# Reading a minibinder interface on a NADAR domain

The target is a NADAR domain-containing protein from Clostridium.

Target sequence: MYGVKDVQAKFRAGEQLEYIFFWGHQKTLNGTVTKTCLSQWYQEPFEMNNFTYQCAEQYMMAEKARIFKDEEALDKILKAYHPNQMKLIGKNIKNFDLKIWNEVKFDIVKIANLGKFSQNYKLKKYLRSTKNKILVQANPHDKVWGIGFSENDCLSQNPLYWNGENLLGFVLMNVREILL

Starting binder, a helical minibinder of 66 residues: MSEEEKKELLEELHEIKNKIIDQFDLMAYGVMNADSTKDAEKIVKKYTKIIKKLIKEFNKVAKKLQ

In silico complex, binder last:
Amino acid sequence: MYGVKDVQAKFRAGEQLEYIFFWGHQKTLNGTVTKTCLSQWYQEPFEMNNFTYQCAEQYMMAEKARIFKDEEALDKILKAYHPNQMKLIGKNIKNFDLKIWNEVKFDIVKIANLGKFSQNYKLKKYLRSTKNKILVQANPHDKVWGIGFSENDCLSQNPLYWNGENLLGFVLMNVREILL
Amino acid sequence: MSEEEKKELLEELHEIKNKIIDQFDLMAYGVMNADSTKDAEKIVKKYTKIIKKLIKEFNKVAKKLQ
Repeated sequence: MYGVKDVQAKFRAGEQLEYIFFWGHQKTLNGTVTKTCLSQWYQEPFEMNNFTYQCAEQYMMAEKARIFKDEEALDKILKAYHPNQMKLIGKNIKNFDLKIWNEVKFDIVKIANLGKFSQNYKLKKYLRSTKNKILVQANPHDKVWGIGFSENDCLSQNPLYWNGENLLGFVLMNVREILL
Repeated sequence: MSEEEKKELLEELHEIKNKIIDQFDLMAYGVMNADSTKDAEKIVKKYTKIIKKLIKEFNKVAKKLQ
């Protein structure tokens, strides 16, 4: 399963598809790991190259700043507490080149999630429990990492109508396979 | 009220709080990605309505702890 076109082809062939739609990133009161752990914004520290990242978004935005050599943005991202600050700083990184970013972004997010899910047994266990279900970021405001619909949108259940690439879902399914 | 009933109500309040935070985060995400000021204003109005409804739900559950 490599992209939205593969999901659509299976849907057209009449295959029975099972989905996990995720967006929220909040922890439960009792500590039970749920689908919210799939979010880039889920606050569970992991270590990469002698630095502790608070969430996958922080790693992604830090790597973006490193690639485009924006040291001021890098410093702010590494000091940020809330993921929306990391995203906002990342959106304004100097010397940004979309073509270069598009070539590397999938692998960067994959590396982040490999670190995140390999370093925490409860997260790894949750990810394995999703088996072969299609992981779908139901973000109505992101056509790259999500499907451009919320979970409650009536069109979210039909992949022929998805308005986004769902790259985060495919990253997570790739990570799931590696971490079997 | 039993301790189990109290625990369940507290878990319910926590889940509603999480939904409210999620809607604020979706609103911020949408505004950051909006193509125009008009679209951003539409996003804010949408999420404000949803958040107001969730606050009412929160208050209803909170009253059960009284």

The site takes in a target loop from W23 to L29, loop residues W41, H82 and N139 to D142, and a helical face carrying N84, K87, L88 and K91. Binder helix 1 runs across it, while helix 2 meets target H141. All structures and binding outcomes here are computed, and none is measured. Each design makes its swaps in the best binder so far and is compared with it.

## The helix 2 contact and helix 1

The first design, I43->Q, is predicted to bind more weakly. On helix 2, isoleucine rests against target H141, whereas glutamine hardly reaches it. Binder Y29 also loses target D142, and binder M32 loses target L88. A nonpolar side chain probably suits the histidine ring better.

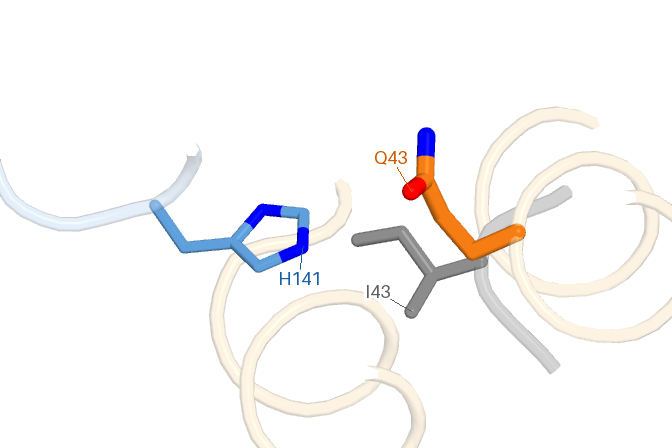
I43->Q beside target H141, with the old side chain in gray, the new one in orange and target residues in blue. Each close-up shows one of several predicted models, with close polar atoms joined by dashes; the text follows the consensus of the predictions, so the two can differ.

With L10->I, computed binding stays about level. Leucine only grazes target L29 and isoleucine makes no lasting contact, so little seems at stake this early in helix 1.

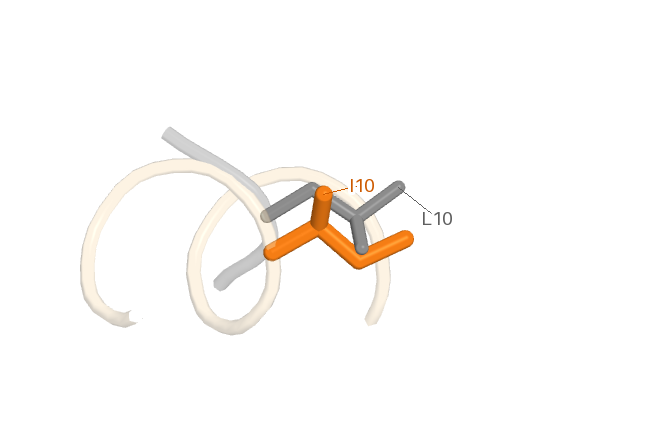
L10->I, with no target residue near enough to draw.

D25->Y weakens the modelled interaction. Aspartate hydrogen-bonds to target H25 and lies against target W41. Tyrosine touches both, plus target N84, but gives up the hydrogen bond. Binder Y29 gains a bond to target K87, yet binder I21, Y29 and M32 each lose a packing contact, suggesting that the larger ring unsettles its neighbors.

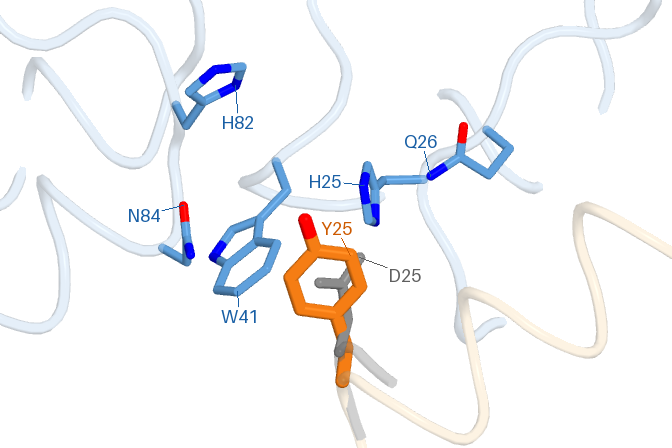
D25->Y with target H25, Q26, W41, H82 and N84.

Together, L10->Y, E11->S, D22->N and L26->Y are expected to reduce affinity. The first three positions have little target contact before or after. Binder Y26 keeps the leucine's contact with target W23, reaches target P140 and hydrogen-bonds to the backbone of target A138. However, binder H14 and N18 both lose their bonds to the backbone of target K27. That may outweigh the gains, though no single swap can be blamed.

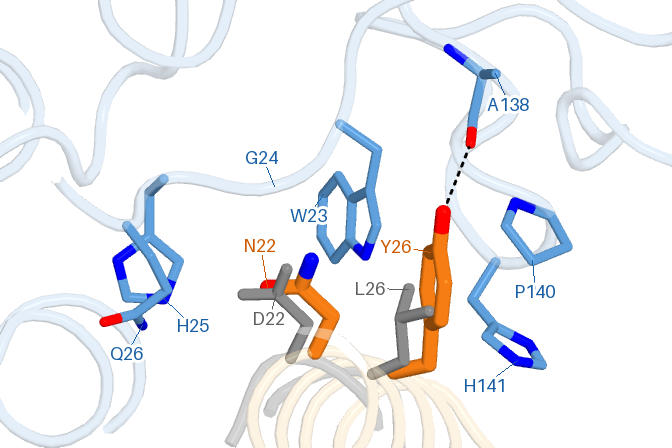
L26->Y and D22->N with target W23 to Q26, A138, P140 and H141.

## The middle and far end of helix 1

Computed binding goes up with L26->H. Histidine sits against target W23, as leucine did. Nearby, binder D22 now packs and hydrogen-bonds with target Q26, and binder D25 bonds to target H82, although binder H14 loses its bond to target K27. The compact, polar ring may help the neighboring aspartates settle into place. This becomes the best design so far.

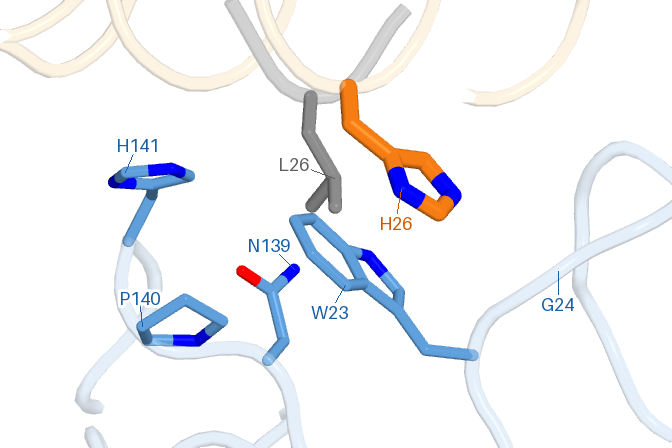
L26->H with target W23, G24 and N139 to H141.

Y29->E makes the modelled interaction far weaker, and the binder can no longer be placed reliably. Tyrosine lies against target W41, K87 and D142 and hydrogen-bonds to D142. Glutamate removes the ring and would bring a negative charge toward that aspartate, both plausible costs.

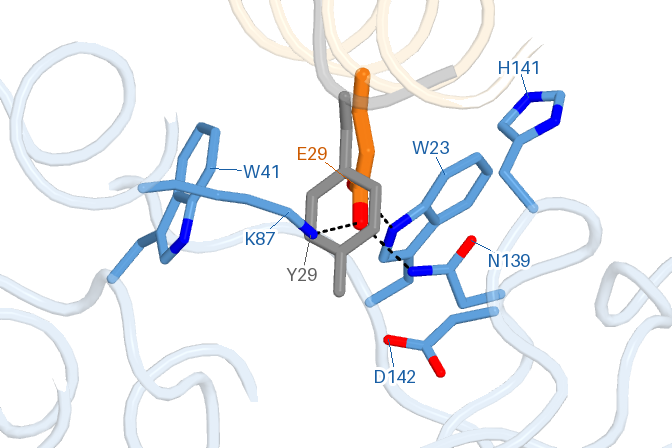
Y29->E with target W23, W41, K87, N139, H141 and D142.

A design combining E11->D, N18->Y, M32->V and Y47->F is predicted to bind far more weakly, with no dependable pose. Binder E11 was peripheral, but N18 bonded to the target K27 backbone, M32 covered target N84, K87 and L88, and Y47 bonded to target H141. Phenylalanine lacks the hydroxyl for that last bond, and valine has less reach than methionine. The individual effects cannot be separated.

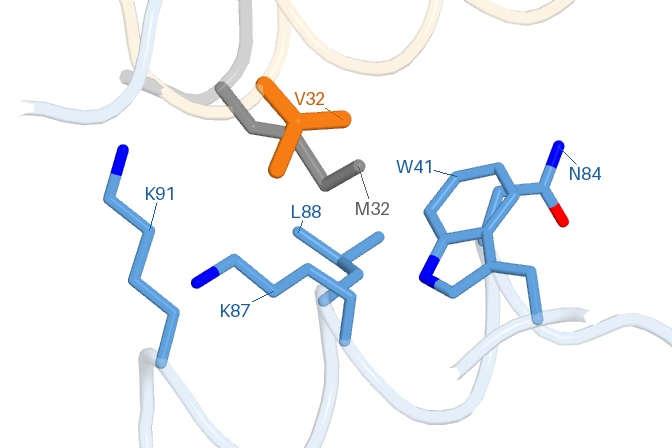
M32->V with target W41, N84, K87, L88 and K91.

N33->E is expected to enhance affinity. Asparagine hydrogen-bonds to target K87 and the backbone of target H141. Glutamate instead lies along K87 and forms salt bridges with both K87 and target K91, so matching their positive charge is the likely benefit. Binder M32 also packs against K91, and binder H14 regains its bond to target K27. E33 joins H26 in the best design so far.

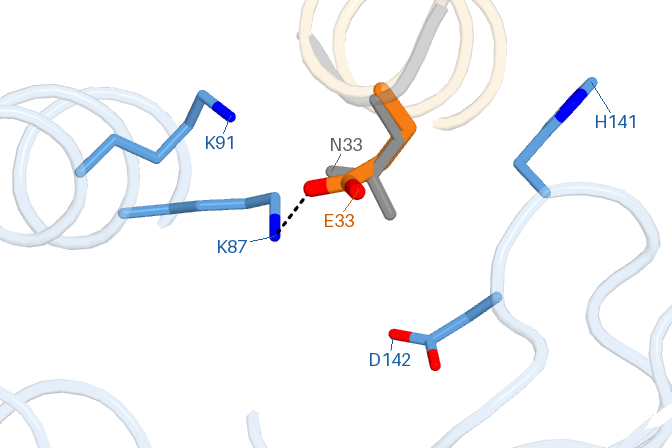
N33->E with target K87, K91, H141 and D142.

Computed binding goes down sharply with L10->M, D25->S, M32->Q and Y47->K, and the pose becomes uncertain. Binder L10 did little, but D25 engaged target H25 and W41, M32 covered the target's helical face, and Y47 held target H141. Shortening the aspartate, making position 32 polar and replacing a ring with a charge could each contribute.

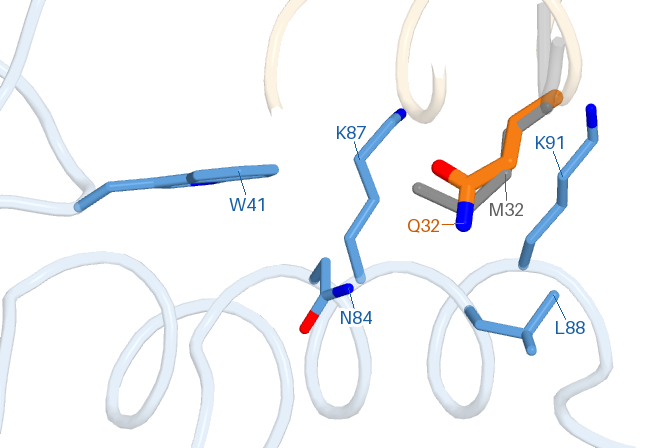
M32->Q with target W41, N84, K87, L88 and K91.

The G30->N design is predicted to bind more weakly. Glycine only brushes target H141, and asparagine finds no steady partner. Binder D22 and Q23 gain contacts around target W23, while binder D25 and Y29 lose target W41 and binder H14 loses its bond to target K27. The added side chain may shift the helix, but no direct contact explains the result.

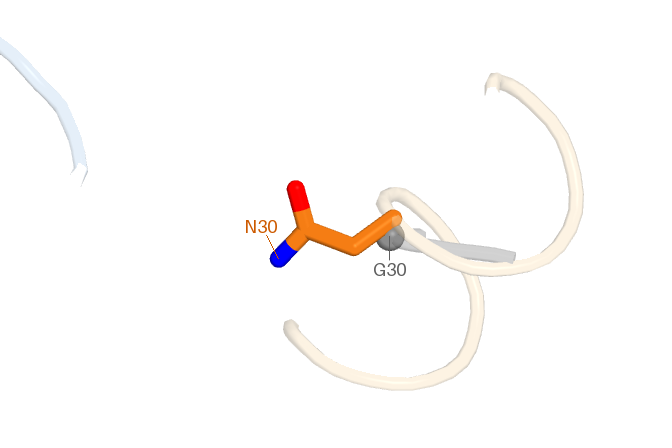
G30->N, with the old binder laid onto the new pose and no target residue close enough to show.

## The edges of the interface

L10->E leaves the modelled interaction essentially unchanged. Both side chains just skim target L29, which probably explains why even a charge is tolerated.

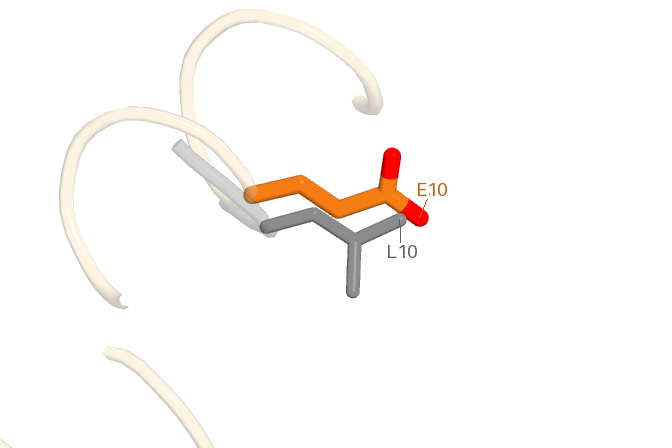
L10->E, with no target residue within drawing range.

For E33->D, computed binding goes down. Aspartate keeps the salt bridges to target K87 and K91 but, one carbon shorter, no longer packs along K87. Binder M32 also loses K91, while binder Y29 gains target H141. Length appears to matter alongside charge.

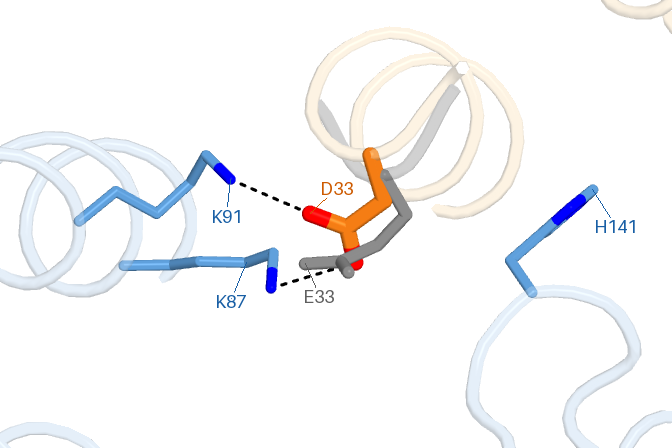
E33->D with target K87, K91 and H141.

I43->L is predicted to bind about as tightly as the best design so far, which keeps I43. Both residues rest on target H141. Given the earlier glutamine, nonpolar character seems more important here than exact branching.

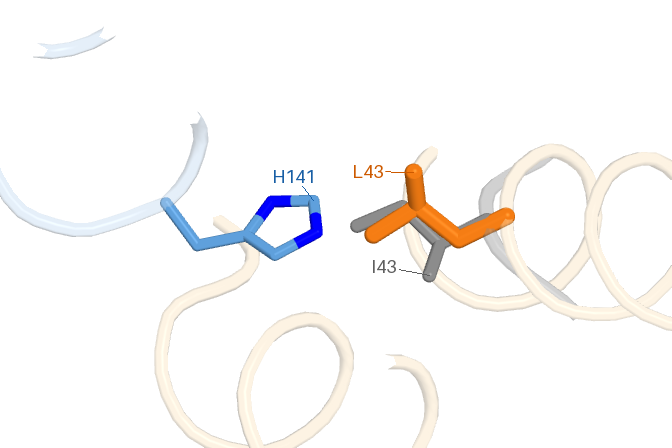
I43->L beside target H141.

L10->V has no clear effect on expected affinity. Valine, like leucine, makes only glancing contact with target L29, consistent with a position at the margin of the site.

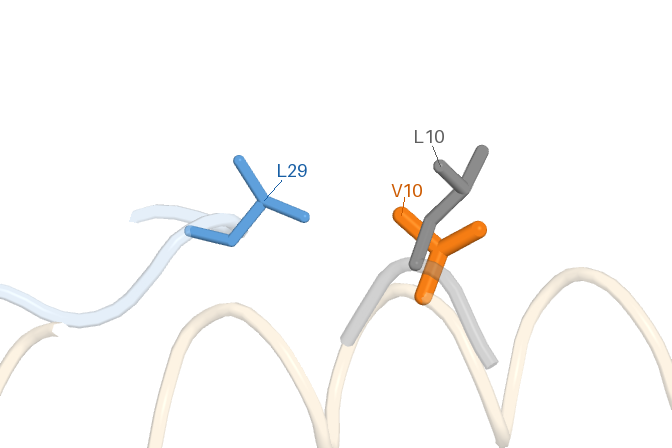
L10->V near target L29.

## Packing along helix 1

The modelled interaction gets weaker with M32->F. Methionine spreads over target N84, K87, L88 and K91, while phenylalanine keeps the first three and misses K91. A rigid ring may fit this surface less well than an aliphatic chain.

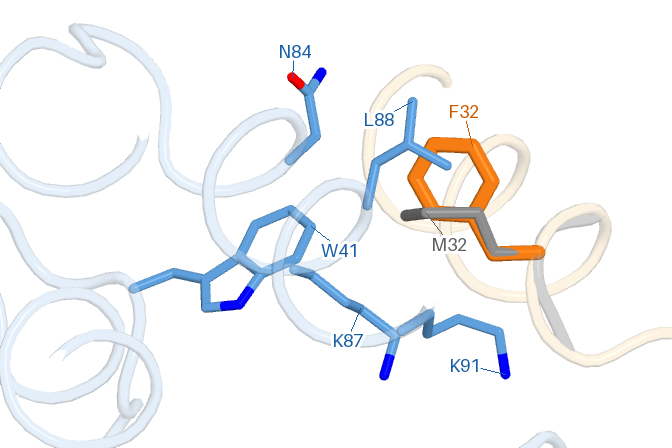
M32->F with target W41, N84, K87, L88 and K91.

Y29->L is expected to reduce affinity greatly. Leucine still touches target W41 and K87 but loses both the packing and the hydrogen bond with target D142. Binder M32 also loses target N84, and binder E33 loses its packing and salt bridge with K87. With the glutamate result, this suggests that the site wants tyrosine's combination of ring, reach and hydroxyl.

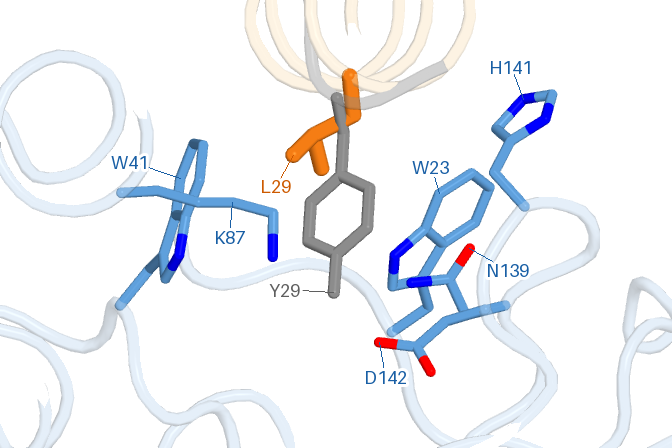
Y29->L with target W23, W41, K87, N139, H141 and D142.

With K6->R, H14->F, I21->L and M32->I, the binder is predicted to bind more tightly. Position 6 stays clear of the target. Binder F14 keeps the histidine's packing against target T28 and L29, without its backbone bonds to target K27 and L29. Binder L21 still meets target Q26, and I32 retains target K87, L88 and K91 but not N84. Binder Y29 gains target N139, while binder E33 comes near the like charge of target D142. Better nonpolar fit is possible, but the contacts do not clearly explain the gain or credit any one swap. All four are carried forward.

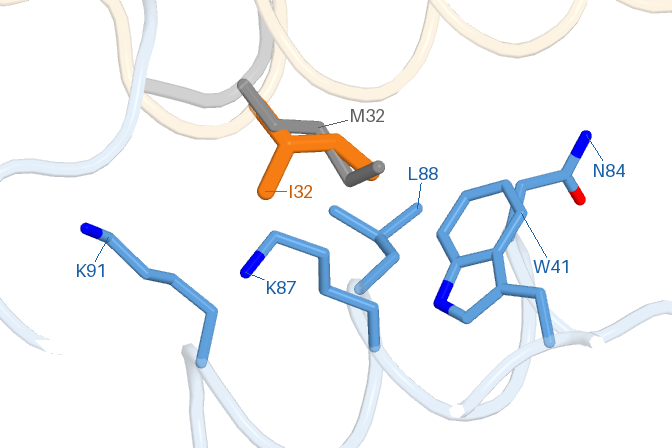
M32->I with target W41, N84, K87, L88 and K91.

F14->L lowers computed binding. Phenylalanine spans target T28 and L29, whereas leucine reaches only L29. Binder N18 also loses its bond to target K27, binder L21 loses target Q26, and binder D22 loses target G24. The broad ring may steady this stretch of helix against the loop, and F14 stays.

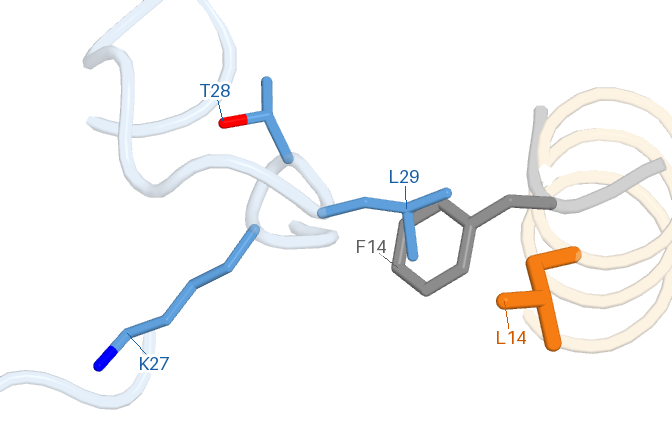
F14->L with target K27, T28 and L29.

## What the target wants

The best design overall carries K6->R, H14->F, I21->L, L26->H, M32->I and N33->E. It is predicted to bind far more tightly than the start, with a confidently modelled interface.

Final binder: MSEEERKELLEELFEIKNKILDQFDHMAYGVIEADSTKDAEKIVKKYTKIIKKLIKEFNKVAKKLQ

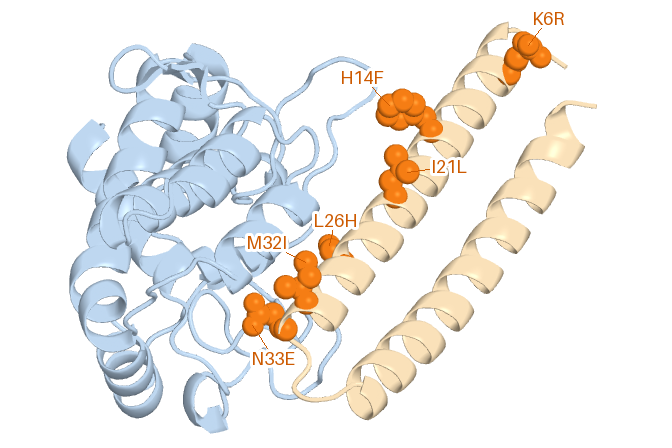
The final complex, with the target in pale blue, the binder in pale orange and side chains that differ from the start as orange spheres.

The predictions favor tyrosine at binder position 29, set against target W41 and K87 and bonded to target D142. They favor glutamate at 33, long enough to pack along target K87 while pairing with it and K91. Beside it, position 32 suits an aliphatic residue such as methionine or isoleucine.

Along the target's W23 to L29 loop, the preferred binder has a ring at 14, histidine at 26 and aspartate at 25, which bonds to target H25 and H82. Binder N18, L21 and D22 complete this contact, and binder Y47 bonds to target H141, though none of these four was changed alone. Position 43 wants isoleucine or leucine against H141, while position 10 is permissive.

The predictions argue against replacing binder Y29 with leucine or glutamate, putting tyrosine at 25 or phenylalanine at 32, or enlarging G30 to asparagine. They also disfavor shortening E33, shrinking F14 to leucine and placing glutamine at 43.